# Mutating a minibinder against a Bacillales transcriptional regulator

The target is a transcriptional regulator from Bacillales, possibly one domain of it.

Target sequence: MKAQIQKAFSYQQLIDMMYIAKDGSISKRRVKILSMTGDSFQAYCFLRHKKRTFKMDNVLSVMPVIHRERQII

Starting binder: QEEIMNEEEVEEVIRALRRLIRRFRREGNRKAVRAFDSAIEVVREERNLSVARRAIKAFKRIFGGSGGEVRKLFDELERLVDRFERKMSQ

A model of the two together, with the target as the first chain:
Amino acid sequence: MKAQIQKAFSYQQLIDMMYIAKDGSISKRRVKILSMTGDSFQAYCFLRHKKRTFKMDNVLSVMPVIHRERQII
Amino acid sequence: QEEIMNEEEVEEVIRALRRLIRRFRREGNRKAVRAFDSAIEVVREERNLSVARRAIKAFKRIFGGSGGEVRKLFDELERLVDRFERKMSQ
């Protein structure tokens, strides 16, 4: 997981991630990683339009956002 | 390859998650019950073993507490997922 997040940060890749919050709730979020520090990372959440800190151990999955029709056209 | 569980494996994980739900329901821990209900939906939809394993590990940190029946149920769930992972890896 950390390697996937680090790769997304290095390439400035937009990702969709499934994340488990402190209270155990599971959600899907679109984010761009801004920084990484130890076991955490800061990312901009596109749905909430703000930065948040996430724990790597609470990330359930990461999928790169690849289908960019404008970019292909 | 992707670690996709077959229908039998998904049902086994869901059964183990339901044992945890029943235990937490008896304790009155509604947050845990809702979280594990969400986990069941994720397991059904994704059928992804890696996602399930990470969710179980996170839930154990959040809801695992000290020893007892809860710890035993988490350990059984982890052993189940580890068995499926080994089978897939051959």

All structures and binding outcomes here are computed predictions, not measurements.

## A39->F and A55->P

Q: With the starting binder as the reference, how do A39->F in helix 2 and A55->P in helix 3 fare?

A: The candidate ranks far worse. A39 only grazes target I26, whereas F39 rests on target M18, and the binder shifts. P55 keeps alanine's contact with target L60, but proline may distort the helix. Either mutation could be responsible.

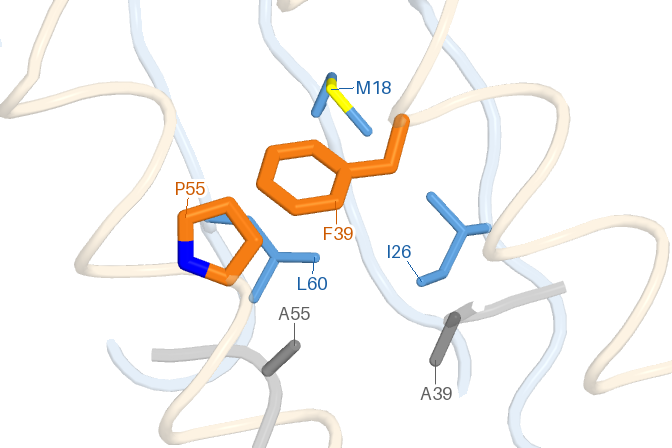
A55->P and A39->F beside target M18, I26 and L60, with old side chains gray, new ones orange and target residues blue. Here and below, any dashes link polar atoms that lie close in one sampled model; the text goes by what most predictions agree on, which may be fewer bonds.

## V42->M and F63->L

Q: What follows from V42->M in helix 2 and F63->L in helix 3?

A: This pair is predicted to bind more weakly. V42 touches target M18 and I26, while M42 keeps only M18. L63 loses the ring's contact with target G24. Binder S38 gains a hydrogen bond to the backbone of target I26, apparently too little to compensate.

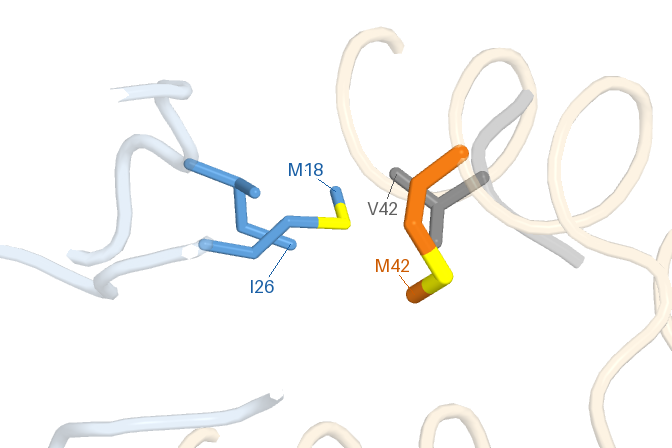
V42->M beside target M18 and I26.

## A39->Q and R54->F

Q: How does the binder respond to A39->Q in helix 2 and R54->F in helix 3?

A: It ranks far worse and cannot be placed reliably on the target. In the reference, R54 lies against target M1 and L60 and hydrogen-bonds to the L60 backbone, a bond phenylalanine's side chain cannot make. Glutamine also adds bulk near target I26, but the cause remains uncertain.

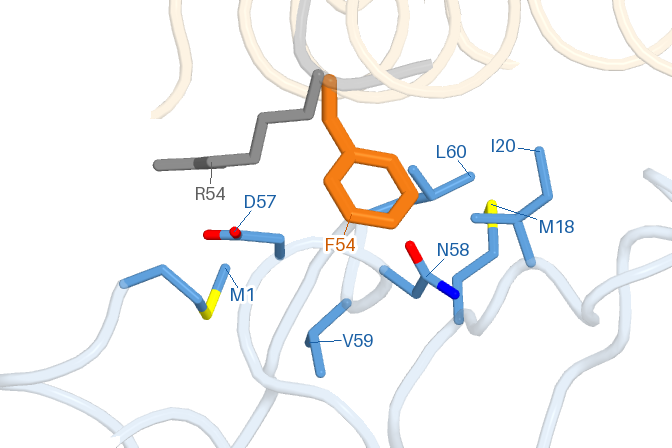
R54->F laid onto the reference pose, near target residues including M1, V59 and L60.

## R23->E and L49->V

Q: What about R23->E in helix 1 and L49->V in helix 3?

A: The ranking is essentially unchanged, and the reference stays. Neither position holds a steady target contact before or after, which may explain why even a charge reversal is tolerated. Binder V51 loses contact with target L60 at no evident cost.

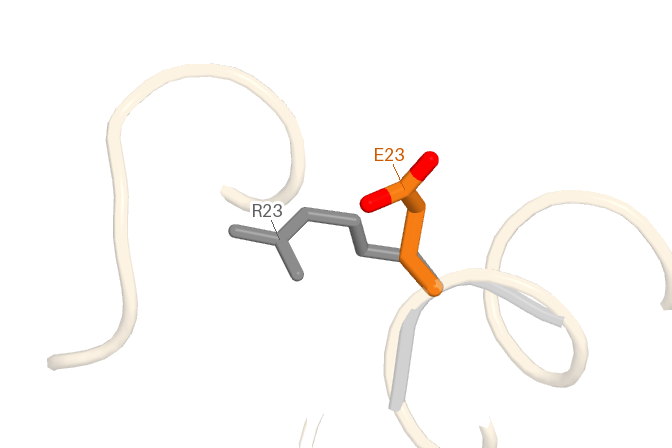
R23->E, with no target residue close enough to draw.

## E46->F and R54->L

Q: What happens when two charged residues become hydrophobic, through E46->F in helix 2 and R54->L in helix 3?

A: Predicted binding is much weaker. F46 still touches target M18 but loses the salt bridge to target K28. L54 keeps target L60 but gives up the backbone hydrogen bond and the contact with target M1. Although binder V51 now reaches target M18, hydrophobic packing seems a poor substitute for these polar links.

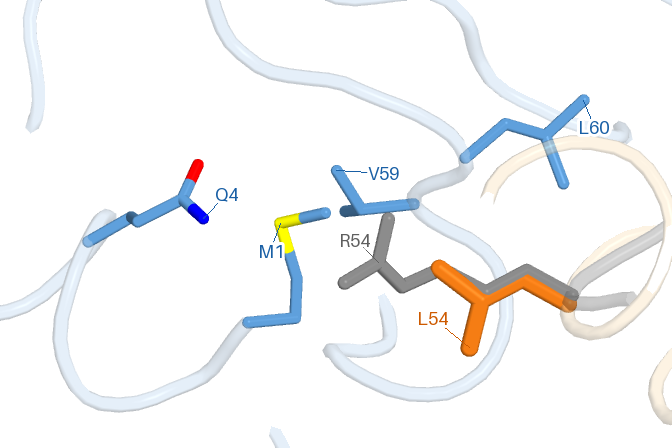
R54->L beside target M1, Q4, V59 and L60.

## F59->Y and F63->Q

Q: How do F59->Y and F63->Q, both in helix 3, compare with the reference?

A: They rank far worse, and no dependable binding arrangement emerges. In the reference, F59 covers target I20, G24 and I26, and F63 also meets G24. Glycine leaves its backbone accessible to flat rings, so removing one could be costly, though this candidate cannot separate the mutations.

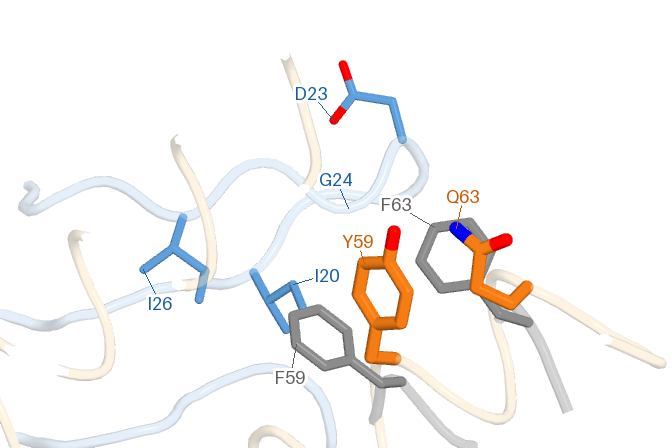
F59->Y and F63->Q with target I20, D23, G24 and I26.

## A58->H and F63->L

Q: Where do A58->H and F63->L in helix 3 leave the design?

A: It is expected to bind far more weakly. H58 adds target N58 to alanine's contact with target I20, but binder R61 loses its hydrogen bonds to N58 and the backbone of target D57. Binder E46 stops touching target M18. Again L63 leaves target G24 while binder S38 bonds to the backbone of target I26. Histidine may crowd its neighbors.

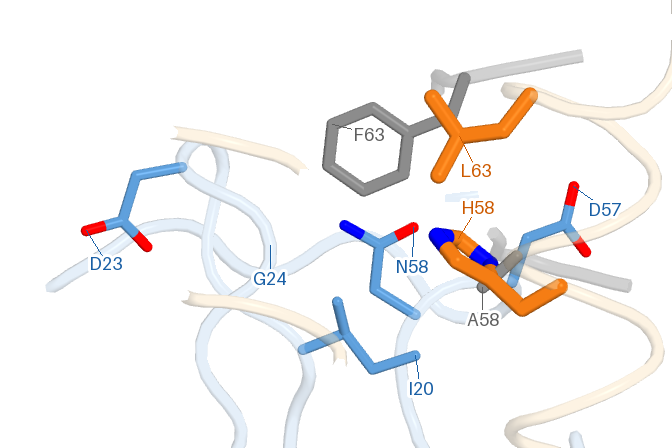
A58->H and F63->L with target I20, D23, G24, D57 and N58.

## A58->V and F59->Y

Q: What comes of the adjacent helix 3 mutations A58->V and F59->Y?

A: The candidate ranks better and becomes the reference, carrying both forward. V58 keeps target I20 and adds target N58. Y59 retains the ring's contacts with target I20, G24 and I26 and gains a hydrogen bond to the G24 backbone. These modest additions seem to outweigh binder R61's lost bond to the backbone of target D57. Tyrosine's fit here also casts suspicion on F63->Q in the earlier pairing.

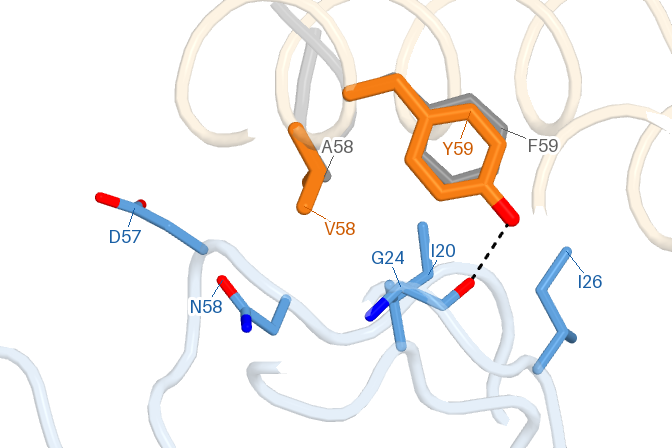
F59->Y and A58->V with target I20, G24, I26, D57 and N58.

## V58->L and L77->A

Q: How do V58->L in helix 3 and L77->A in helix 4 affect this reference?

A: The result ranks far worse, with its placement unresolved. Leucine may be too long for valine's spot against target I20 and N58. Binder L77 has no steady target contact in the reference, but shortening it could weaken the fold.

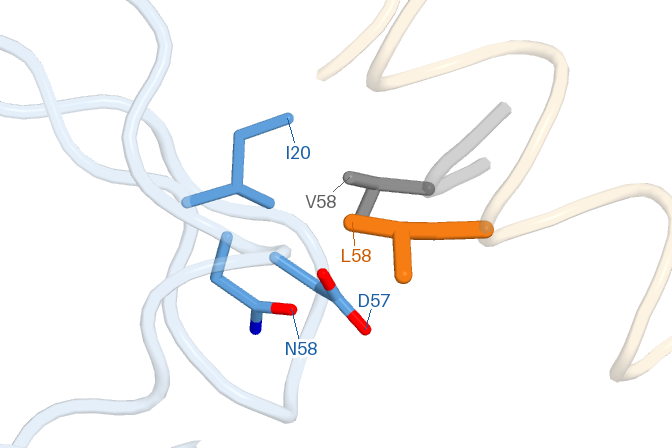
V58->L laid onto the reference pose beside target I20, D57 and N58.

## V58->L and F63->V

Q: What if V58->L comes with F63->V instead?

A: This also ranks far worse and yields no trustworthy pose. The repeat suggests leucine fits poorly by target I20 and N58, yet removing the ring that covers target G24 is another plausible cause.

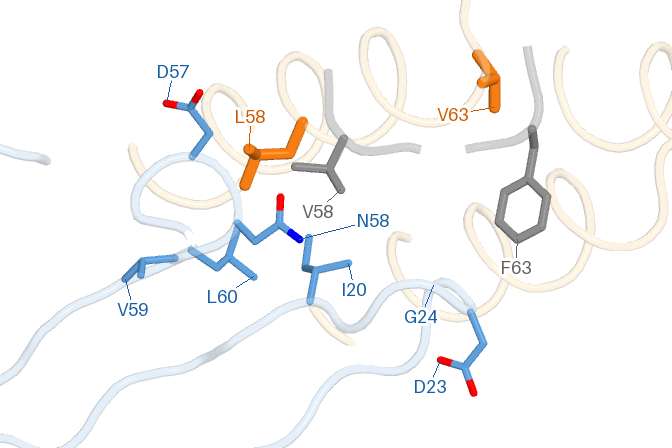
V58->L and F63->V with target residues including I20, G24 and N58.

## R54->G and A55->M

Q: What is the effect of R54->G and A55->M in helix 3?

A: The candidate is predicted to bind more weakly. M55 extends alanine's reach from target L60 to I20 and I26 as well, but G54 only brushes L60, losing arginine's hydrogen bond and its contact with target M1. Binder S38 and F63 also lose target I26 and G24, respectively. One residue's gains can coincide with losses elsewhere.

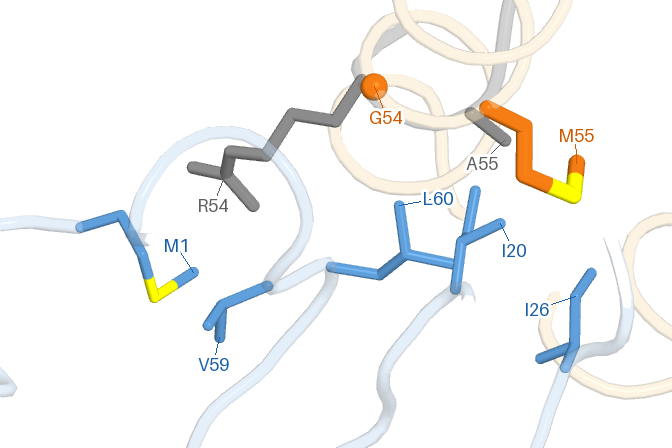
A55->M and R54->G with target M1, I20, I26, V59 and L60.

## S38->V and V51->M

Q: How does S38->V in helix 2 fare alongside V51->M in helix 3?

A: The pair ranks worse. V38 touches target I26 as serine does. M51 keeps target L60 and adds target M18, while binder E46 loses M18. The long methionine may compete for that surface, but the contacts offer no clear explanation.

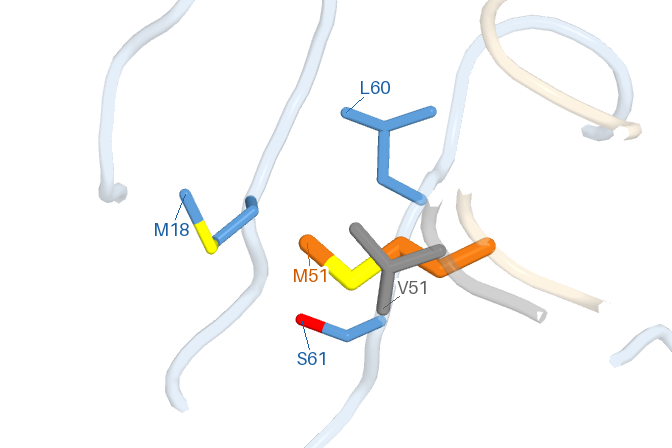
V51->M beside target M18, L60 and S61.

## A55->L and I62->N

Q: What do A55->L and I62->N do in helix 3?

A: Modelled binding is far weaker. L55 adds target I26 to L60, while N62 loses isoleucine's faint contacts with target I20, A21, K22 and G24. Binder R61 gains contact with target D57, but binder S38 leaves I26, and L60 loses both binder V51's packing and R54's hydrogen bond. Extra bulk at binder position 55 may wedge the surfaces apart.

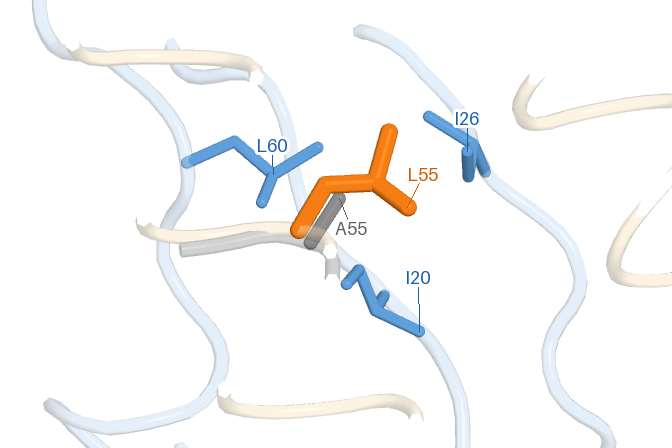
A55->L beside target I20, I26 and L60.

## V42->I and F63->T

Q: How does the design take V42->I in helix 2 with F63->T in helix 3?

A: It ranks far worse, and its position on the target is uncertain. Isoleucine adds just one carbon where valine meets target M18 and I26, while threonine removes the ring over target G24. Every candidate replacing F63 has ranked lower, which implicates that mutation without isolating it.

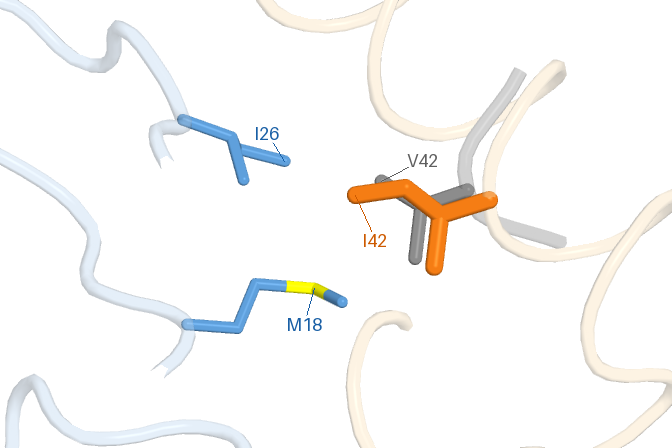
V42->I laid onto the reference pose beside target M18 and I26.

## R54->V and V58->Y

Q: What results from R54->V and V58->Y in helix 3?

A: The binder is predicted to bind far more weakly, and in a different pose. V54 touches target M18 and L60 without arginine's hydrogen bond. Y58 meets target L60 instead of I20 and N58, suggesting that the large ring does not fit valine's site.

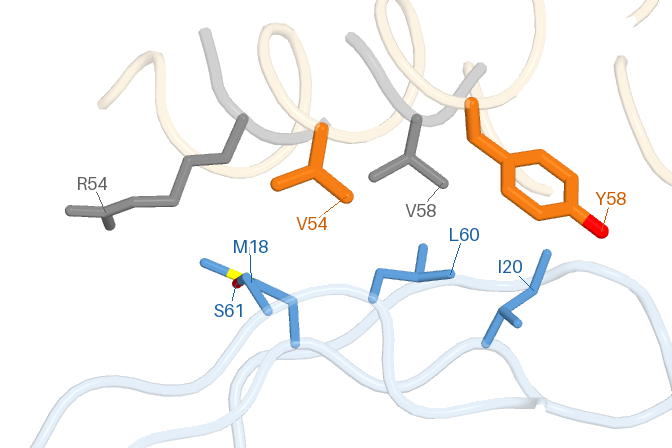
R54->V and V58->Y, with the old binder laid onto the new pose, beside target M18, I20, L60 and S61.

## S38->Q and V51->I

Q: What changes with S38->Q in helix 2 and V51->I in helix 3?

A: The candidate is predicted to bind more tightly, and both mutations are kept. Q38 preserves serine's contact with target I26 and adds a hydrogen bond to its backbone. I51 retains target L60 and reaches target S61. Glutamine's longer polar arm and isoleucine's compact extension plausibly suit these strand residues, though neither can be credited alone.

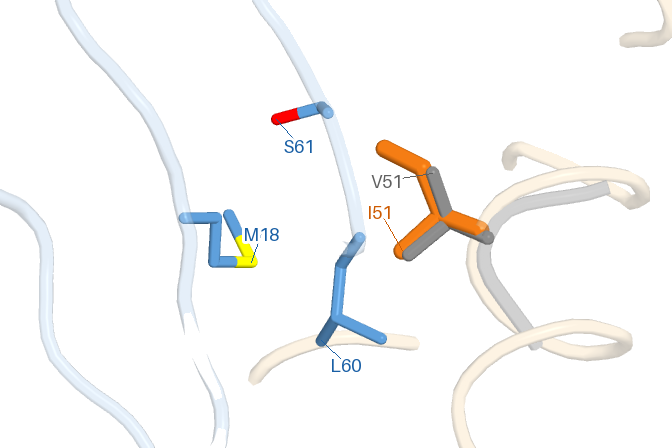
V51->I beside target M18, L60 and S61.

## The resulting design

The best design carries S38->Q, V51->I, A58->V and F59->Y. It ranks far better than the start, and its interface is predicted with confidence.

Final binder: QEEIMNEEEVEEVIRALRRLIRRFRREGNRKAVRAFDQAIEVVREERNLSIARRAIKVYKRIFGGSGGEVRKLFDELERLVDRFERKMSQ

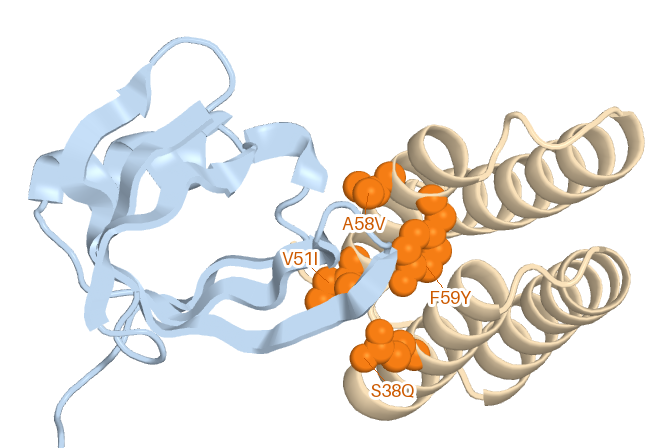
The final complex, with the target pale blue, the binder pale orange and side chains that differ from the start as orange spheres.

## What this target wants

The predictions favor binder helices 2 and 3 covering the target's hydrophobic strand residues M18, I20, I26 and L60. Because mutations come in pairs, preferences at single positions are inferences.

Compact nonpolar side chains suit the packing sites: binder V42 on target M18 and I26, I51 on L60 and S61, A55 on L60, and V58 on I20 and N58. Around target G24, the favored binder residues are small A35 and aromatic Y59 and F63.

The predictions also favor polar groups that reach the target's backbone, with binder Q38, R54 and Y59 bonding to target I26, L60 and G24, respectively. Binder E46 adds a salt bridge to target K28, and binder R61 a hydrogen bond to target N58.

In the binder, the predictions argue against removing the F63 ring, replacing E46 or R54 with nonpolar residues, enlarging A39, V42 or A55, putting proline in helix 3, or going beyond valine's size at position 58.